Minibinder design against plant profilin

The target was a land-plant profilin, a small actin-binding protein. Its site centered on a stretch of strand, bordered by loops and short helical segments, and the binder was a helical miniprotein of 74 residues.

Target sequence: MSWQTYVDDHLMCDLGDEQRLTAAAIIGHDGSVWAQSANFPQLKPEEIEGINKDFAEPGTLAPTGLFINGAKYMVIQGEPNAVIRGKKGAGGVTIKKTTMALVFGIYEEPVTPGQCNMVVERLGDYLIESGL

Starting binder sequence: MSEKEKRYLSYFENFKEFLDEIAEELGFGDEVVVSEERIEDFTEYLVDFGIEDEEEAREMARVILEAWAKYQNQ

Predicted starting complex, target first:
């Protein structure tokens, strides 16, 4: 299965009632894009560095927030080395760290945080179980 | 102040830009009041967002709401 198929079929899938994530991507820890949906925002190098630092030292994004292409999301500390969750208005983002990559899902109303968390974390857990 | 409360207050610094949006989403109106009802509302918000431990979410909600109410009344 190609990386683009994971994005198209497992992240950008119908979540019910024809609701879908706004954007999704699988990005290497070094910031290289392995696959992305058409409208996925371009991450800046410093934004990737901040994400990786928070995964290594949980809580480092909490005082400043999470930035994705300059857009700020509020971050609440979750579990170490697992998931970063950001909220902006009625939308948000979920980032799941795997052995080799970061799995991103971005949502907006009416998609809920729980729906985004579920599909992103499910794929992330599958990749981890596969050594990826 | 405990290390846990210091951590929760650092989240409030992150939240300041979003306070109007959060207030609208939770139906808080123009004035934030620290009450059991508002703490439970904010706890649900945090749990829905992804905080797995409901008791931690409740404690976090209380600390953030107290900071929010003080900030608003300055």
């Amino acid at each position: 299965m190609s990386w683009q198929t994971y994005v198209d079929d497992h992240l950008m899938c119908d979540l019910g009632d024809e609701q879908r994530l706004t954007a999704a991507a699988i990005i290497g820890h070094d910031g290289s894009v392995w696959a992305q949906s058409a409208n996925f925002p371009q991450l800046k190098p410093e934004e990737i560095e901040g994400i990786n630092k928070d995964f290594a030292e949980p809580g480092t994004l909490a005082p400043t927030g999470l930035f994705i292409n300059g857009a700020k999301y509020m971050v609440i500390q979750g579990e170490p080395n697992a998931v970063i969750r950001g909220k902006k208005g009625a939308g948000g983002v979920t980032i799941k760290k795997t052995t080799m990559a970061l799995v991103f899902g971005i949502y907006e109303e009416p998609v809920t945080p729980g729906q985004c968390n579920m599909v992103v974390e499910r794929l992330g857990d599958y990749l981890i179980e596969s050594g990826l | 102040m405990s290390e846990k409360e210091k951590r929760y207050l650092s989240y409030f610094e992150n939240f300041k830009e979003f306070l109007d949006e959060i207030a609208e989403e939770l139906g808080f109106g123009d004035e934030v009041v620290v009450s059991e009802e508002r703490i439970e509302d904010f706890t649900e918000y945090l749990v829905d967002f992804g905080i797995e431990d409901e008791e931690e979410a409740r404690e976090m909600a209380r600390v953030i709401l107290e900071a929010w109410a003080k900030y608003q009344n300055q």

All structures came from prediction, and every effect was computed by comparing modelled interfaces, not measured. Each candidate was made from, and compared with, the best design so far, called the reference. All substitutions were in the binder.

Candidate 1. I22R replaced a helix 1 isoleucine that rested against target M74. The substitution was predicted to impair binding, and no reliable bound arrangement emerged. A long, charged side chain was probably a poor partner for the nonpolar methionine. The starting design remained the reference.

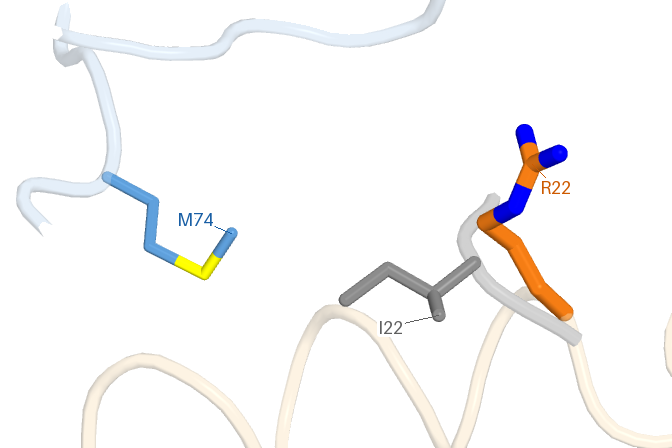
I22R beside target M74, with the old side chain in gray, the new one in orange and target residues in blue. In every panel, a dashed line is a polar contact in that particular model; the text counts only contacts that most of the models share.

Candidate 2. E52L altered a loop glutamate that had no persistent contact with the target. Predicted binding was essentially unchanged, and the substitution was not kept. Leucine also found no steady partner, which likely explains why removing the charge mattered so little.

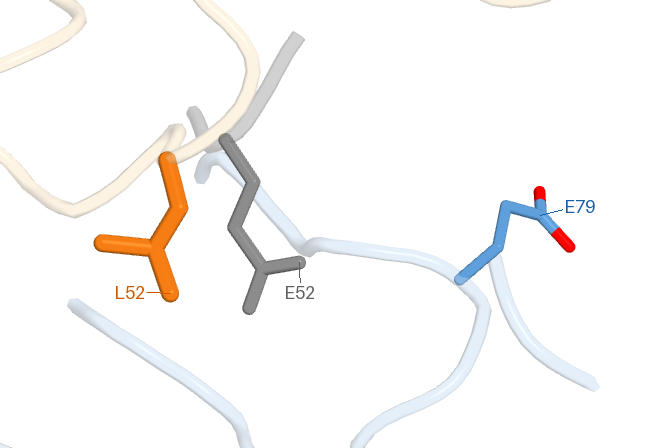
E52L with target E79.

Candidate 3. E13R reversed the charge of a helix 1 residue that only grazed target P63. The candidate was predicted to bind about as well as the reference, which stayed in place. Arginine made no lasting contact, suggesting that this peripheral position accepted either charge.

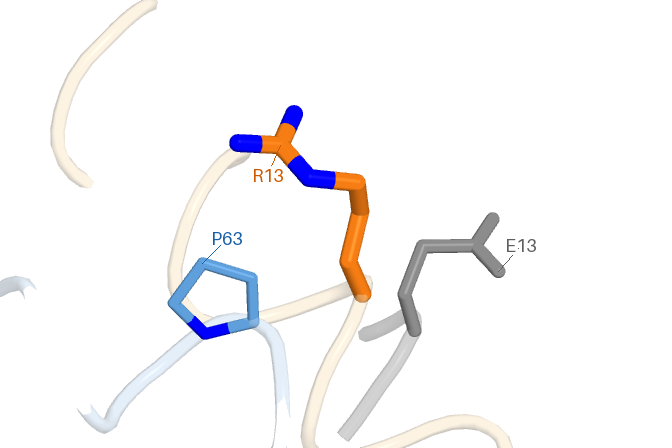
E13R near target P63.

Candidate 4. F18Y added a hydroxyl to a helix 1 ring that lay against target K72, Y73 and M74. No appreciable effect on binding was predicted, so F18 was retained. Tyrosine still touched M74 and hydrogen-bonded to the K72 backbone, but lost the packing against K72 and Y73. The gain and loss may have cancelled.

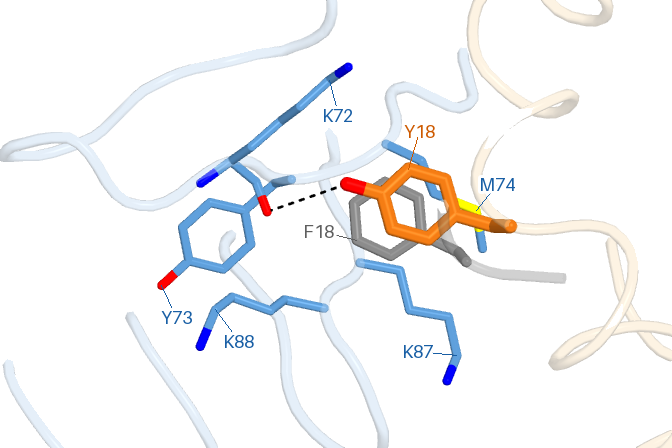
F18Y among target K72, Y73, M74, K87 and K88.

Candidate 5. F49Y changed a helix 2 phenylalanine that contacted target I76, R85, G86 and K87, and whose backbone hydrogen-bonded to target N117. The predicted stability of the complex stayed about the same, as did the reference. Tyrosine gave up R85 and G86 but preserved the other contacts, which apparently sufficed.

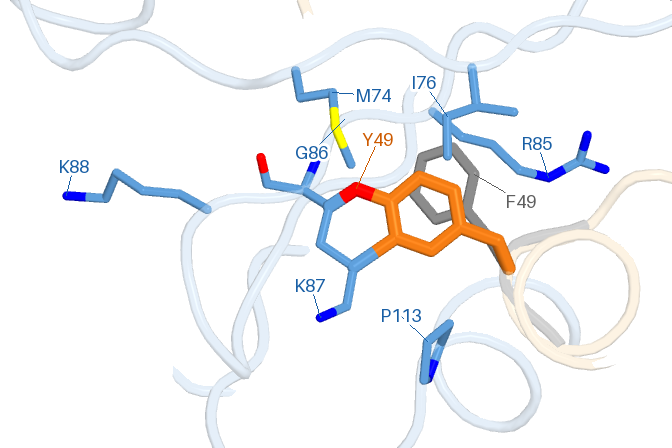
F49Y with target M74, I76, R85, G86, K87, K88 and P113.

Candidate 6. G50Y placed a large ring on the loop after helix 2, where the glycine backbone hydrogen-bonded to target R85. This was predicted to destabilize the complex severely and was discarded. The binder could not be placed with confidence. Glycine allows close approach and backbone angles that other residues resist, and the loop may have needed either.

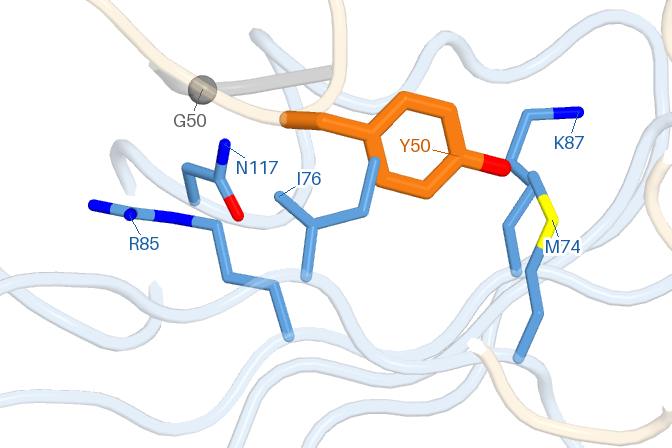
G50Y laid onto the earlier design's pose, near target M74, I76, R85, K87 and N117.

Candidate 7. N14I and Y45K were made together. In helix 1, N14 had hydrogen-bonded to the target backbone at A62, G65 and V75, and both it and Y45 of helix 2 had touched target M74. The pair was predicted to diminish binding sharply and was dropped, with no dependable pose to inspect. Isoleucine cannot form the amide's hydrogen bonds, and lysine brought charge next to methionine, so either could have been responsible.

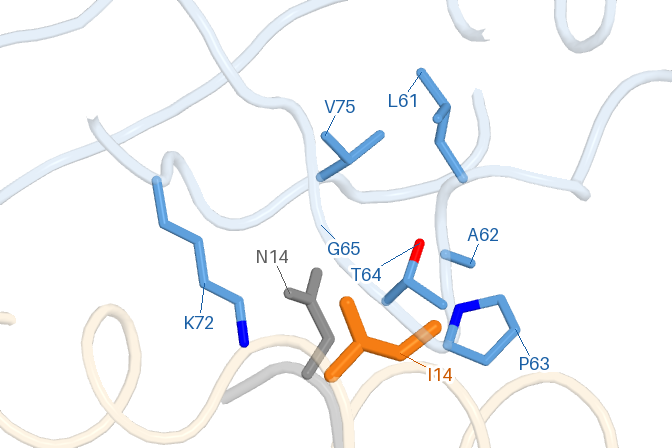
N14I laid onto the earlier design's pose, with target L61, A62, P63, T64, G65, K72 and V75.

Candidate 8. E17L removed a helix 1 glutamate that lay along target K72 and formed a salt bridge with it, while Y45R replaced the tyrosine on target M74. The candidate was predicted to bind much worse, and its placement was uncertain. Leucine could not maintain the salt bridge, and arginine may have been repelled by nearby target K87, but their effects could not be separated. Neither was kept.

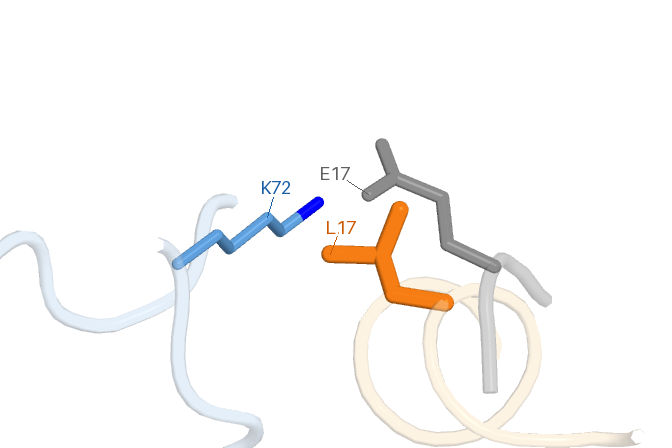
E17L laid onto the earlier design's pose, beside target K72.

Candidate 9. E21R changed a helix 1 glutamate hydrogen-bonded to the backbone of target G89, and E52M changed the loop residue that lacked a steady partner. Together they were predicted to impair binding, gave no trustworthy pose and were set aside. Since position 52 had tolerated leucine, E21R was the likelier cause, perhaps because it put positive charge near target K87 and K88.

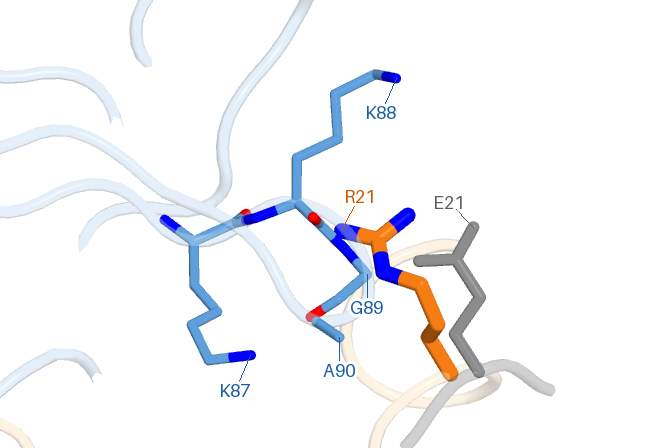
E21R laid onto the earlier design's pose, with target K87, K88, G89 and A90.

Candidate 10. Y45E, on its own, exchanged the helix 2 ring on target M74 for a carboxylate. It was predicted to destabilize the complex, whose geometry became uncertain, and Y45 stayed. Lysine, arginine and glutamate had now all appeared here in poorer candidates. Losing the ring's cover over M74 would fit all of them, although only glutamate was tested alone.

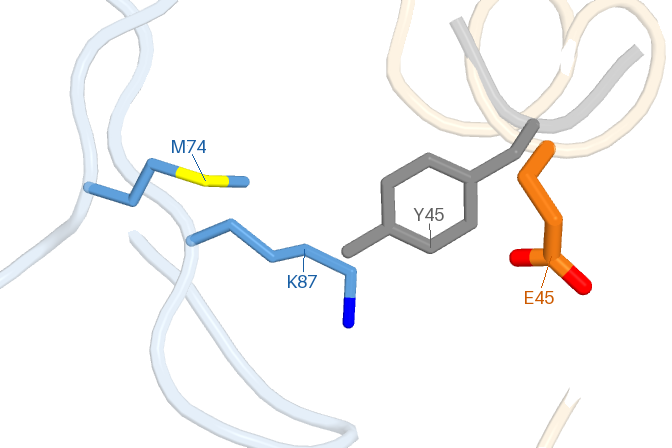
Y45E with target M74 and K87.

Candidate 11. F15W enlarged a helix 1 aromatic residue that sat on target M74 and I76. The substitution was predicted to improve binding, and this candidate became the reference. Tryptophan kept those contacts and added a hydrogen bond to the backbone of target V75. Binder Y11 also reached V75, and binder N14 settled against target G65. The benefit may have come from the new bond or from a better seating of the helix.

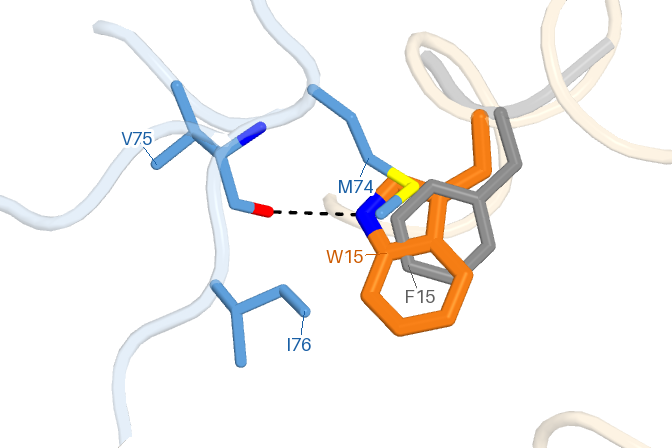
F15W against target M74, V75 and I76.

Candidate 12. S10R lengthened a helix 1 serine that brushed target A62 and P63, and W15V shrank the tryptophan that engaged target M74, V75 and I76. The combination was predicted to boost binding greatly, and both substitutions entered the new reference. Arginine only skimmed target G59, A62 and P63, while valine kept just M74. These sparse contacts did not explain the gain, and neither substitution could be credited alone. Evidently the tryptophan's hydrogen bond was dispensable in this setting.

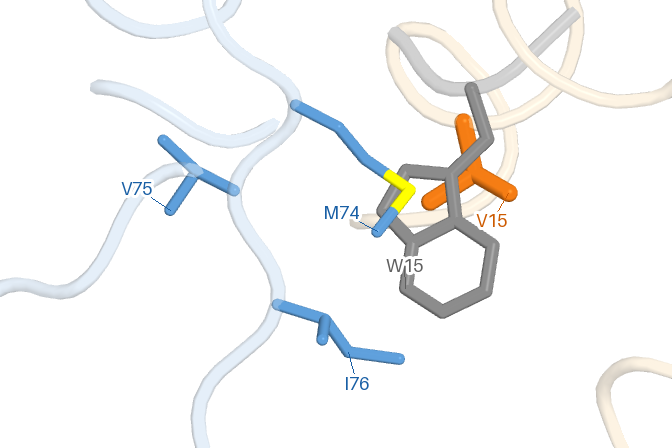
W15V with target M74, V75 and I76.

Candidate 13. Y11Q replaced a helix 1 tyrosine nestled against target A62, V75, I76 and Q77. Binding was predicted to be greatly impaired, so the tyrosine stayed. Glutamine hydrogen-bonded to the Q77 backbone and kept the other contacts except V75. Farther away, binder E25 lost its salt bridge to target K87, and binder Y45 left target M74 and K87. The ring may have helped to orient the whole binder.

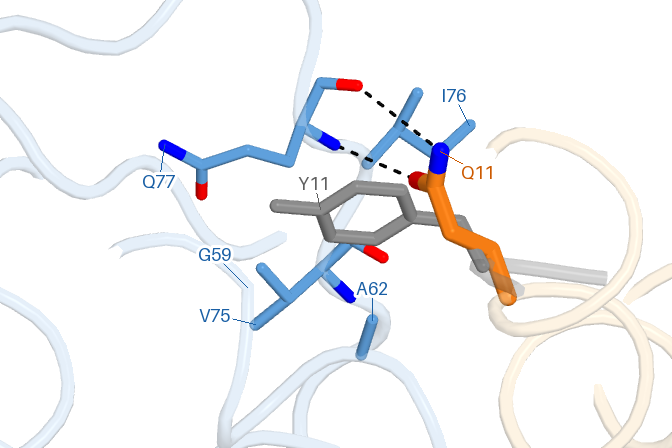
Y11Q among target G59, A62, V75, I76 and Q77.

Candidate 14. I64V trimmed a methyl group from a helix 3 residue at the very edge of contact with target I76. This was predicted to destabilize the complex substantially and was not adopted. Valine had no steady target contact. Binder E13 also left target P63, and binder N14 lost its hydrogen bond to target A62 and its packing on G65. Isoleucine may have supported helix 1 from within the binder.

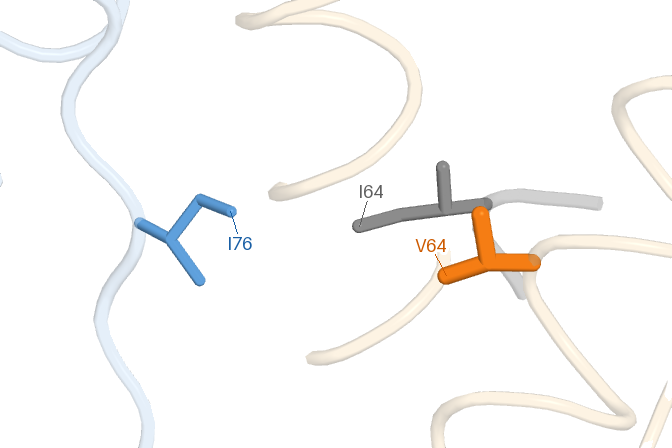
I64V near target I76.

Candidate 15. I51M swapped a branched loop residue, which in the reference leaned on target Q77, for a flexible one. The candidate was predicted to bind far worse, leaving the reference unchanged. Methionine contacted target I76 instead, binder E13 lost target P63, and binder N14 traded target G65 for P63. A like-charge approach between binder E52 and target E121 disappeared, but that relief seemingly did not offset the shift along helix 1.

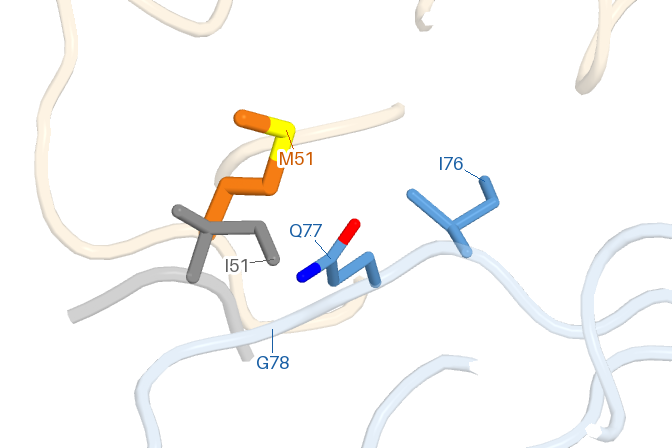
I51M with target I76, Q77 and G78.

Candidate 16. R7K and E13F altered helix 1, where, in the reference, R7 hydrogen-bonded to the backbone of target G78 and E13 rested on target P63. The pair was predicted to diminish binding strongly, produced no convincing pose and was not carried forward. Lysine keeps the charge but lacks arginine's reach and hydrogen-bonding geometry. Position 13 had accepted arginine earlier, but a ring in this newer background could also have contributed.

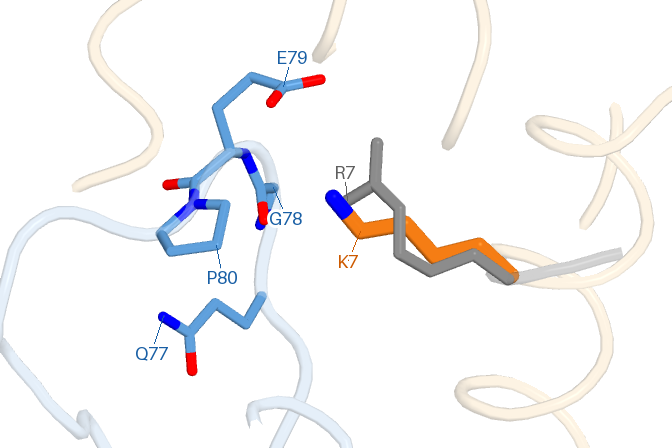
R7K laid onto the earlier design's pose, near target Q77, G78, E79 and P80.

Candidate 17. R10E reversed the charge of the helix 1 arginine that lightly touched target G59, A62 and P63. A large destabilization of the complex was predicted, and R10 was retained. Glutamate still brushed A62 and P63, but binder Y11 lost target V75 and binder E13 lost P63. Longer-range electrostatics may have mattered, since profilin is acidic overall. This favored arginine over glutamate without showing how much S10R had contributed earlier.

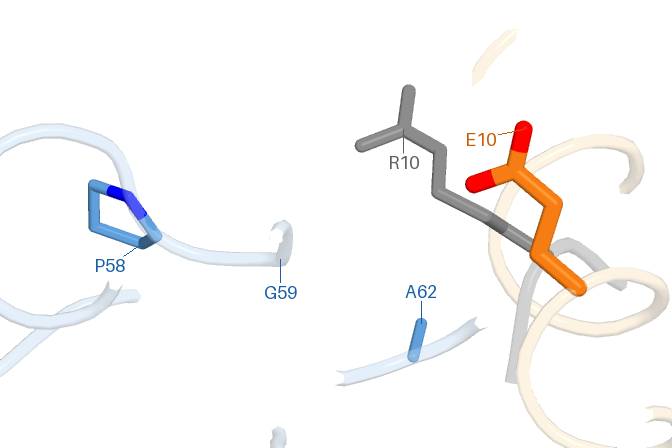
R10E with target P58, G59 and A62.

Candidate 18. Y11K replaced the helix 1 ring on target A62, V75, I76 and Q77, while G50M replaced the loop glycine bonded to target R85. The candidate was predicted to bind much worse and could not be positioned reliably, so neither substitution was kept. Both positions had already proved sensitive on their own, and the lost ring, the crowded loop or both could account for the result.

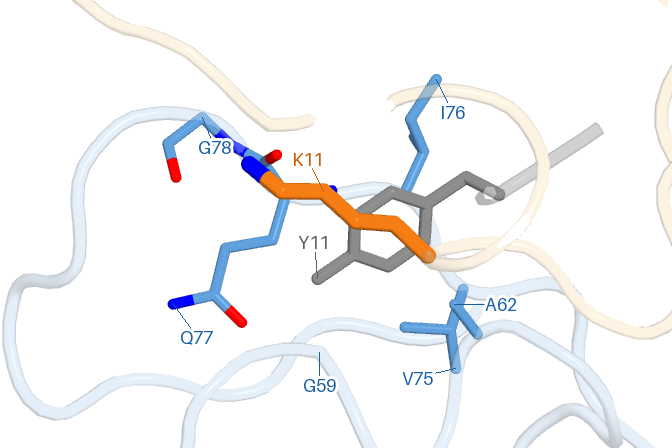
Y11K laid onto the earlier design's pose, with target G59, A62, V75, I76, Q77 and G78.

The best design overall was candidate 12, which differed from the start by S10R and F15V. It had a confidently modelled interface and was predicted to bind far better than the starting design.

Final binder sequence: MSEKEKRYLRYFENVKEFLDEIAEELGFGDEVVVSEERIEDFTEYLVDFGIEDEEEAREMARVILEAWAKYQNQ

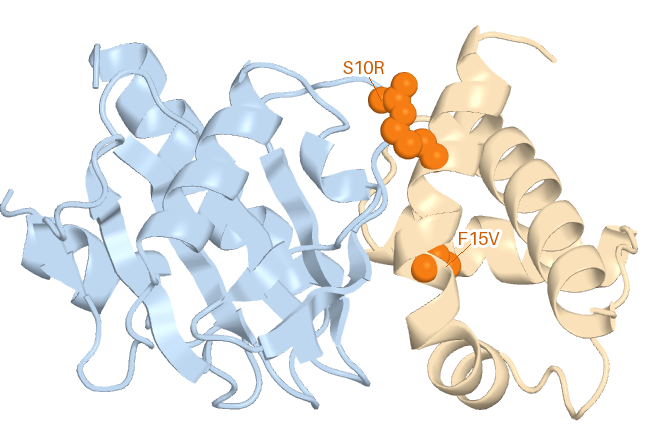
The final complex, with the target in pale blue, the binder in pale orange and the side chains that differ from the start as orange spheres.

The predictions favored nonpolar cover over target M74 and I76. Binder V15, F18, I22 and Y45 surrounded M74, while Y11, L46, F49 and M60 met I76. Tyrosine was preferred at positions 11 and 45, and either phenylalanine or tyrosine served at 18 and 49. Position 15 did not need a ring when paired with R10.

Around that patch, the favored design used binder N14 and R7 to hydrogen-bond to the target backbone, E17 and E25 to pair with target K72 and K87, and E21 to reach target G89. None of these was substituted alone, so their individual importance remained uncertain. The predictions also favored keeping binder G50, I51 and I64, where even conservative changes to the isoleucines were costly. They argued against charge at binder positions 22 and 45, glutamate at 10, bulk at 50, and glutamine in place of the ring at 11.